# Redesigning a minibinder against a SnoaL-like polyketide cyclase

Target, a SnoaL-like polyketide cyclase: MEDGMIVETRTIFDHLDLLRQAGYRFFPSLAPETLIPGPTTQDGLLFDEYEDSQTEQTMQLVEDMLFEGLNSYEEEGLEGMEMNQYWHDDFMWYGPAGIGTTRGIDGFQDFHQGPFLKAFADREVGHHDARIAEGQYCASTGWPAVIGTHVGDGWLGLPATGKSADMRVIDVWRREGDLLAENWVFIDMIDLLNQLGVDVFDRLQNYPESVRRFLP

Starting minibinder: LLSEEERKNFLIKELIDNGFSFHKIFLPKAKSEEVKKRTIELYAELSENPTKENALKTIDFVIENFGDEKKQSLEQYIDNLRVIKEILL

Predicted structure:
Amino acid sequence: MEDGMIVETRTIFDHLDLLRQAGYRFFPSLAPETLIPGPTTQDGLLFDEYEDSQTEQTMQLVEDMLFEGLNSYEEEGLEGMEMNQYWHDDFMWYGPAGIGTTRGIDGFQDFHQGPFLKAFADREVGHHDARIAEGQYCASTGWPAVIGTHVGDGWLGLPATGKSADMRVIDVWRREGDLLAENWVFIDMIDLLNQLGVDVFDRLQNYPESVRRFLP
Amino acid sequence: LLSEEERKNFLIKELIDNGFSFHKIFLPKAKSEEVKKRTIELYAELSENPTKENALKTIDFVIENFGDEKKQSLEQYIDNLRVIKEILL
């Protein structure tokens, strides 16, 4: 029997971005984006009628990207041709604070994917069990969606910690034609950093006085 | 919420923070060792003394020496510098 009741809710807040806007800077930024553009469509709601084949195409593209594309990277490395199978060359990737927003395949690889995979060289795709698609949009969550060990330096300016992490992620993608054009990525950065032994709220309590004078 | 002065200081700190990725990704590929050395000096001076003058000096040098390259990620970095410069002026 389908009862239509909500049985689970998963929520992620970008607390690092909140703290950064309040004047607290714990990590250098990976991506250089001062002003983040709004969504390309800027519609918030889907008013247009769409065929079920659009939803199916969107879901299939995301599944191919998640389960075929990412595995191919692990075997062959960072190659733009493989990214071009799933992503527009000029796609937008909206990450959490610390990582930031990247533009195009080149920006994504230089500012996010490269540093991330250097830091978490054994990265594996986890679960994406709650996938939903409607028209050109797909959403997914995985707890964990990414699993790895922090063995490389430089990600968020951190030295390697040697610790394993399970990453909680919510993703939203927009398909445009046959390829992905936008990706909103919500990572529980506080939880991730805690697993690495980096307690942001403890750092906040001990924040240097010179930086605190940027607070109201 | 933020005053004009506070907003400009925030952007100077953003510029300094973004220098980390610039040094890791783009600086090794600089046209010459002279450009590489000068870029390092400019970011170091800006970090030690984060004034509008030092920020604009650093921005202008990077745009002049890296701004003609056609690498998409570098174009994003340069475009961000232009935004910061426009607001600081």
């Amino acid at each position: 029997m389908e009862d239509g009741m909500i049985v689970e809710t998963r929520t992620i807040f970008d607390h690092l971005d909140l703290l950064r806007q309040a004047g607290y800077r714990f990590f250098p930024s990976l991506a250089p984006e001062t002003l983040i553009p709004g969504p390309t469509t800027q519609d918030g709601l889907l008013f247009d009628e769409y065929e079920d084949s659009q939803t199916e195409q969107t879901m299939q593209l995301v599944e191919d990207m998640l389960f075929e594309g990412l595995n191919s990277y692990e075997e062959e490395g960072l190659e733009g041709m493989e990214m071009n199978q799933y992503w527009h060359d000029d796609f937008m990737w909206y990450g959490p604070a610390g990582i930031g927003t990247t533009r195009g395949i080149d920006g994504f690889q230089d500012f996010h994917q490269g540093p991330f995979l250097k830091a978490f060289a054994d990265r594996e795709v986890g679960h994406h069990d709650a996938r939903i698609a409607e028209g050109q949009y797909c959403a997914s969550t995985g707890w964990p969606a990414v699993i790895g060990t922090h063995v490389g330096d430089g990600w968020l300016g951190l030295p390697a910690t040697g610790k394993s992490a399970d990453m909680r992620v919510i993703d939203v993608w927009r398909r445009e034609g046959d390829l992905l054009a936008e990706n909103w990525v919500f990572i529980d950065m506080i939880d991730l950093l805690n697993q690495l032994g980096v307690d942001v709220f403890d750092r906040l309590q001990n924040y240097p006085e010179s930086v605190r004078r940027f607070l109201p | 919420l933020l005053s004009e002065e506070e907003r400009k200081n925030f952007l100077i700190k953003e510029l300094i923070d973004n220098g980390f990725s610039f040094h890791k990704i783009f600086l090794p590929k600089a046209k010459s060792e002279e450009v590489k050395k000068r870029t390092i000096e400019l970011y170091a001076e800006l970090s030690e003394n984060p004034t509008k003058e030092n920020a604009l000096k650093t921005i202008d040098f990077v745009i002049e020496n890296f701004g003609d390259e056609k690498k998409q990620s570098l174009e994003q970095y340069i475009d961000n510098l232009r935004v910061i410069k426009e607001i600081l002026l």

All structures and binding effects described here come from prediction rather than measurement.

## Round 1: L2R/F20Y/H23F

In the binder, loop residue L2 and helix 1 residue H23 have no stable target contacts, while F20 packs against target P28, G154 and G157. The variant is predicted to improve binding and becomes the template for further mutations.

R2 hydrogen-bonds to the target's Q21 backbone, and F23 meets target P216. Y20 retains the old packing, adds target L30 and hydrogen-bonds to the G154 backbone, a bond phenylalanine's ring cannot make. Any of these additions could contribute.

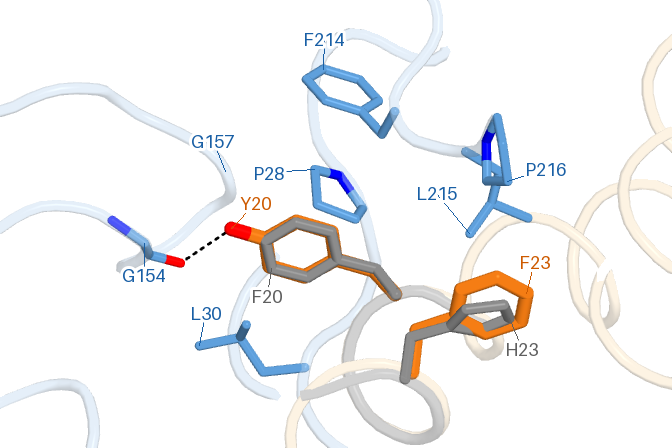
F20Y and H23F near target P28, G154 and P216, with old side chains gray, new ones orange and target residues blue. Dashes in these pictures mark polar contacts in a single prediction; some don't hold up in repeat predictions, and the text doesn't count them.

## Round 2: K13E/S47V/E75S

Binder K13 lies against target R25, S47 in helix 2 grazes target L215, and E75 in helix 4 has no lasting partner. The calculation disfavors this combination, so the template stands.

E13 gains a salt bridge with target R212 and V47 packs against L215, although binder L11 loses target T34. The contacts do not clearly explain the decline.

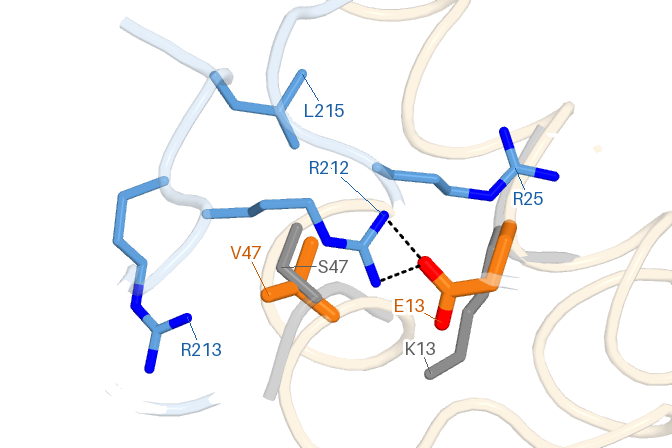
K13E and S47V with target R25, R212 and L215.

## Round 3: Q72H/D79E

On binder helix 4, Q72 hydrogen-bonds to the backbones of target D89 and D106, and D79 forms a salt bridge with target R103. The variant is expected to be a much weaker binder.

No reliable complex emerges. Histidine's rigid ring may be unable to reproduce glutamine's bonds, although the longer acid at 79 could also matter.

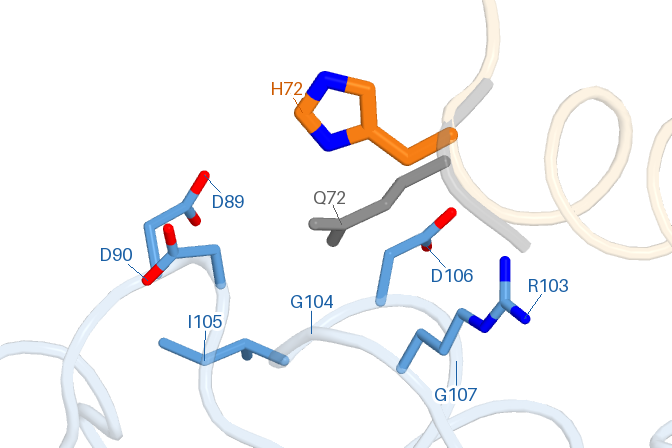
Q72H laid onto the template's pose near target D89 and D106.

## Round 4: F23M/Q72S

Binder F23 rests on target P216, while Q72 links target D89 and D106. These mutations are predicted to be strongly deleterious.

The binder's placement becomes uncertain. Serine is probably too short to span glutamine's partners, and methionine gives up a flat aromatic face.

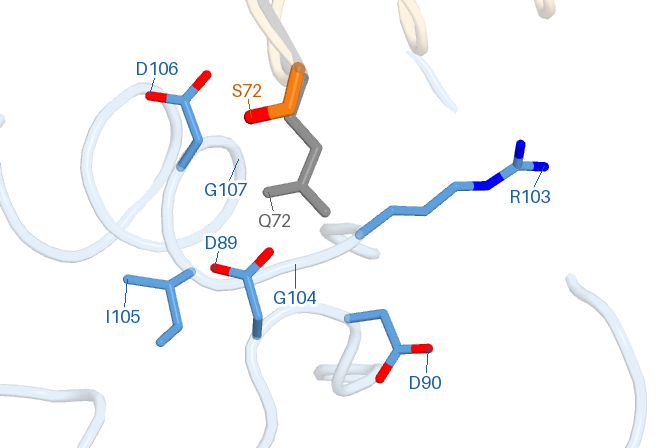
Q72S laid onto the template's pose near target D89, G104 and D106.

## Round 5: R7I/S47V

Binder R7, in helix 1, has no persistent target contact, and S47 only brushes target L215. This pair is superior by the score and becomes the new template.

I7 remains off the interface, while V47 packs against L215, a plausible hydrophobic gain. Binder F10 loses contact with target Q21, and binder K24 approaches the like-charged target K118. Because S47V also appears in round 2, K13E or E75S probably causes that setback, though valine's own benefit is never isolated.

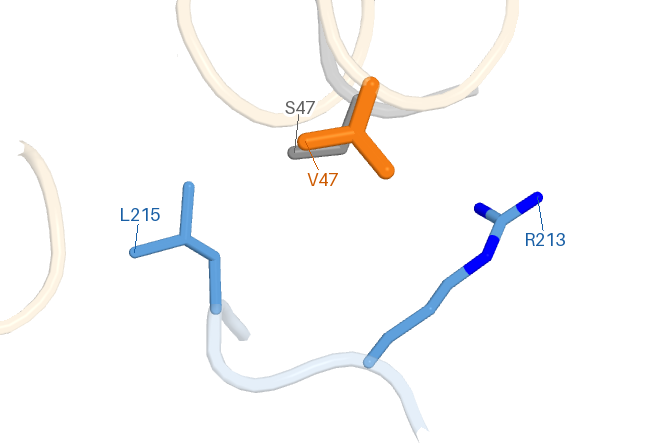
S47V beside target R213 and L215.

## Round 6: F10Y/Q76S

Binder F10, in helix 1, packs against target R20. Q76, in helix 4, fits among target P32, T102, R103 and F111 and hydrogen-bonds to the T101 and R103 backbones. The pair is predicted to impair binding severely.

The model finds no dependable pose. Shortening Q76 would sacrifice both packing and bonding, though tyrosine's added hydroxyl may contribute.

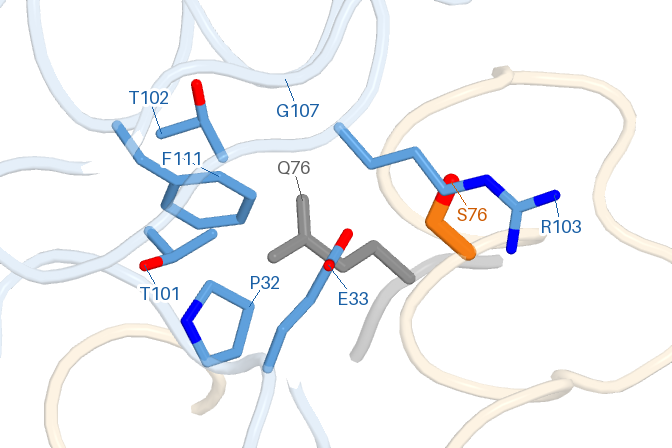
Q76S among target P32, T101, R103 and F111.

## Round 7: I25V/E48D/Q72H

Binder I25 contacts target D110 and F111, E48 pairs with target R213, and Q72 bonds to target D89 and D106. The calculation strongly disfavors the variant.

Its binding mode is unresolved. Q72H recurs from round 3, strengthening suspicion of it, but the other mutations each shorten a contacting side chain.

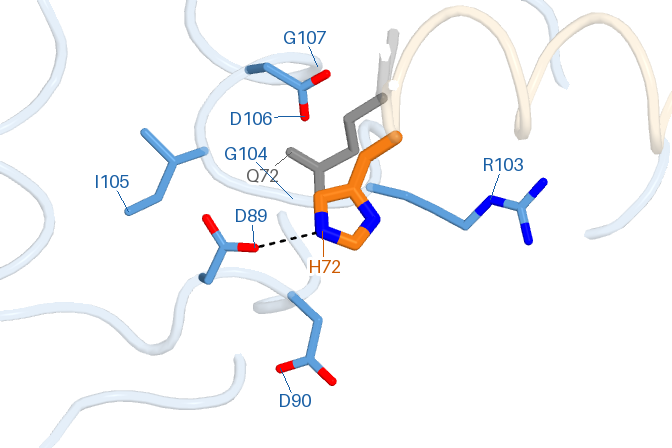
Q72H near target D89, G104 and D106.

## Round 8: E48F/Q76P/N80Q

Binder E48 forms a salt bridge with target R213, Q76 bonds to target T101 and R103, and N80 hydrogen-bonds to target T34. A far weaker binder is expected.

No pose is trustworthy. Proline removes the Q76 amide and likely distorts helix 4, phenylalanine cannot form a salt bridge, and glutamine may overreach T34.

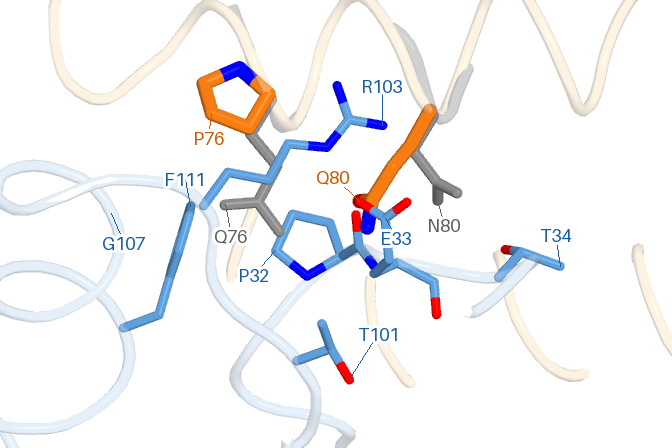
Q76P and N80Q laid onto the template's pose near target P32, T34 and R103.

## Round 9: E14K/Y20F

Binder E14 forms salt bridges with target R20 and R25, while Y20 bonds to the target's G154 backbone. By the score, the variant is far inferior.

The complex is no longer confidently predicted. Since the starting design accommodates F20, the likelier cause is the lysine, which brings positive charge to the target's arginines.

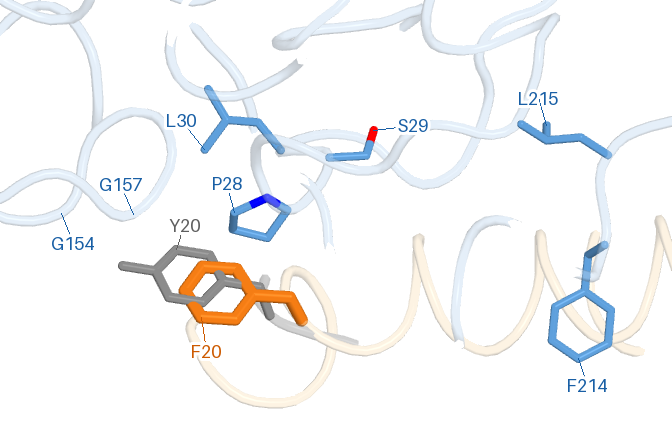
Y20F among target P28, L30, G154 and F214.

## Round 10: N18L/F26M

On helix 1, binder N18 hydrogen-bonds to the target's A31 backbone and touches P32, while F26 packs against target F111. The mutations are predicted to be highly deleterious.

The model cannot settle on a placement. Leucine resembles asparagine in size but lacks its hydrogen-bonding amide, and methionine may match F111 less well than a ring does.

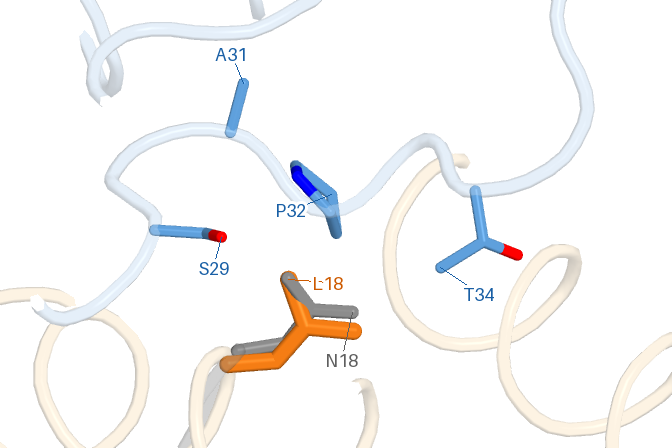
N18L near target A31, P32 and T34.

## Round 11: S73T/N80T

Binder S73, in helix 4, hydrogen-bonds to target D106 and D110, and N80 bonds to target T34. Binding is predicted to be greatly impaired.

No convincing complex forms. Threonine keeps a hydroxyl, but its methyl may crowd position 73, and it may fall short at 80. Its branching also suits helices poorly.

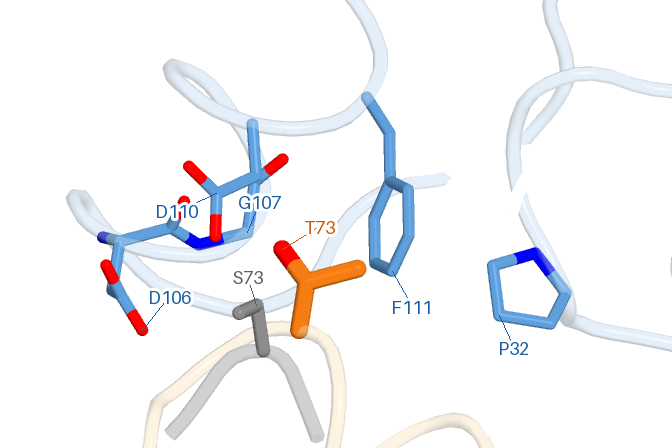
S73T laid onto the template's pose near target D106, D110 and F111.

## Round 12: K13L/F23L

Binder K13 packs against target R25, and F23 against target L215 and P216. This variant is heavily disfavored by the calculation.

L13 still touches R25, but L23 loses its partners and binder Y20 loses target L30. The larger ring at 23 may help seat this part of helix 1, although K13L could share responsibility.

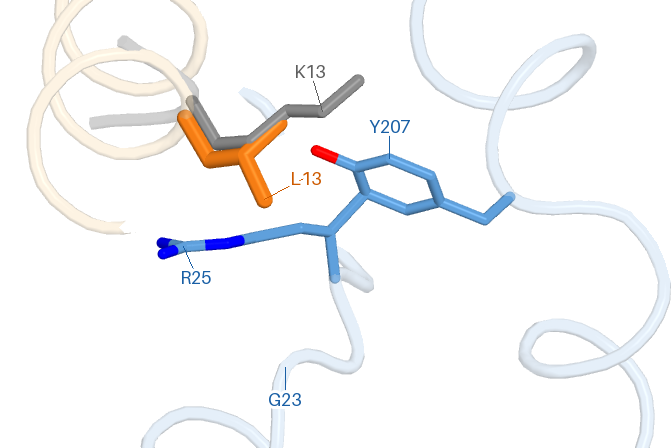
K13L beside target G23, R25 and Y207.

## Round 13: S21W/S73K

Binder S21 hydrogen-bonds to the target's L30 backbone, S73 bonds to target D106 and D110, and both touch target F111. The expected result is a much weaker binder.

The pose becomes unreliable. Lysine might seem suited to the aspartates, but both serine sites probably lack room for large side chains.

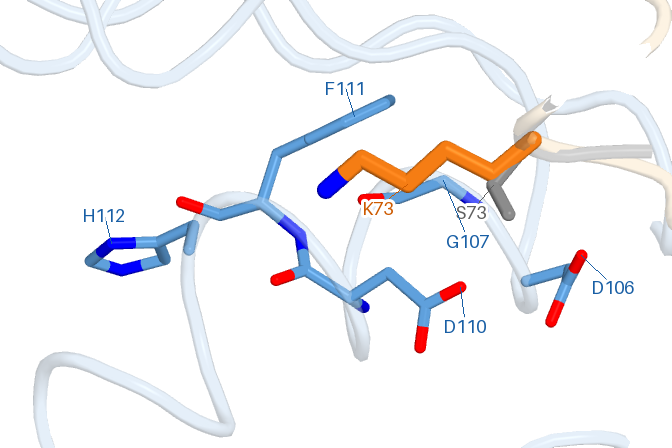
S73K laid onto the template's pose near target D106, D110 and F111.

## Round 14: L11F/K13R/F26G

Binder L11, K13 and F26 pack against target T34, R25 and F111, respectively. The variant is inferior by the score.

F11 additionally reaches target L35, but R13 approaches the positive target R213, G26 loses F111, and binder N18 loses its bond to target A31. These costs may outweigh the added packing. A pose survives without the F26 ring, hinting that N18L matters more in round 10.

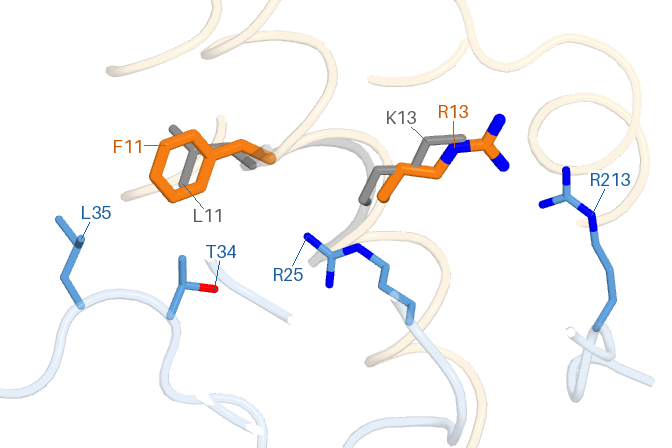
K13R and L11F with target R25, T34, L35 and R213.

## Round 15: E14A/D17Q/Y20W

Binder E14 pairs with target R20 and R25, D17 also pairs with R25, and Y20 nestles among target P28, L30 and G154. The mutations are predicted to impair binding greatly.

No credible arrangement remains. Neutralizing both acids removes the charge complementarity to these arginines, and tryptophan may fit the tyrosine site poorly.

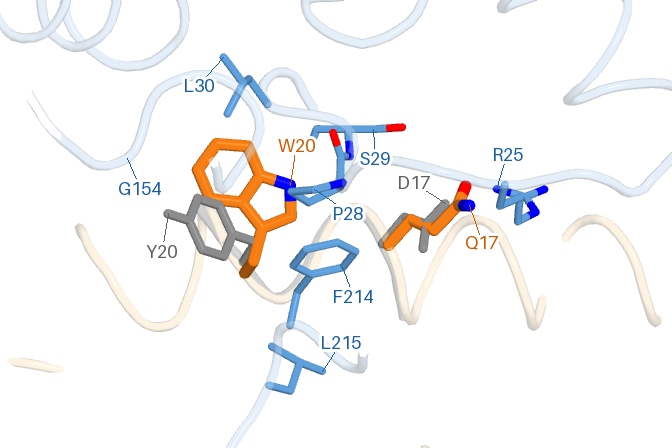
Y20W and D17Q laid onto the template's pose near target R25, P28 and G154.

## Round 16: R2S/F10Y/I25A

Binder R2 bonds to the target's Q21 backbone, F10 contacts target R20, and I25 lies on target D110 and F111. This set is predicted to be strongly deleterious.

The binder's position is uncertain. Serine and alanine probably cannot reach the old partners. F10Y recurs from round 6 but is never tested alone.

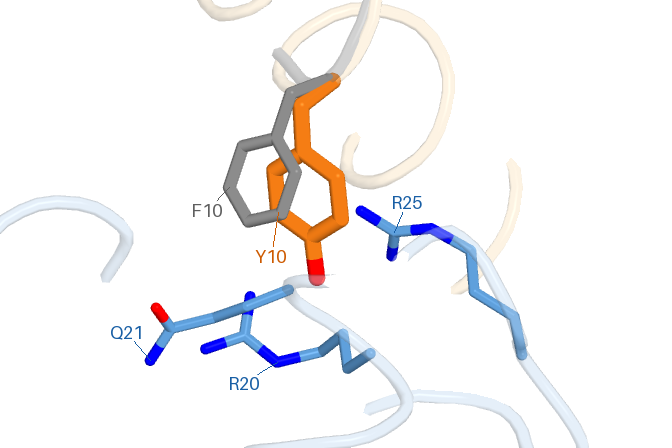
F10Y laid onto the template's pose near target R20, Q21 and R25.

## The final design

The best design is the round 5 template, carrying L2R/R7I/F20Y/H23F/S47V. It has a confidently modelled interface and is expected to be a much stronger binder than the starting design.

Final sequence: LRSEEEIKNFLIKELIDNGYSFFKIFLPKAKSEEVKKRTIELYAELVENPTKENALKTIDFVIENFGDEKKQSLEQYIDNLRVIKEILL

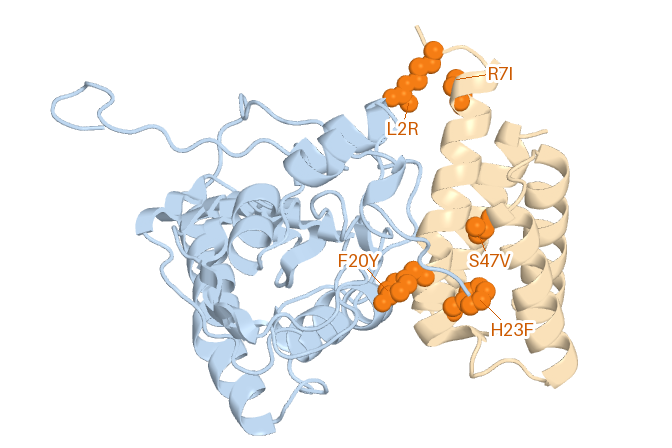
The final complex, with the target pale blue, the binder pale orange and side chains that differ from the start as orange spheres.

## What the target wants from a binder

Because every round combines mutations, preferences at single positions are inferences. On binder helix 1, the predictions favor acids at 14 and 17 facing the target's R20/R25 patch, an amide at 18 and a small serine at 21. They also favor tyrosine at 20 by target G154, phenylalanine at 23 with valine at 47 on the target's L215/P216 patch, and hydrophobic bulk at 25 and 26 against target F111.

On binder helix 4, they favor precisely sized polar residues: glutamines at 72 and 76 bonding to target backbone, serine at 73 beside target D106 and D110, and asparagine at 80 beside target T34.

The predictions argue against resizing these polar residues, placing proline in helix 4, removing or reversing the acidic charges, and trimming the hydrophobic contacts. Every variant replacing binder K13 is also disfavored, for no single evident reason. Both favored rounds add contacts while preserving the side chains that already form hydrogen bonds and salt bridges with the target.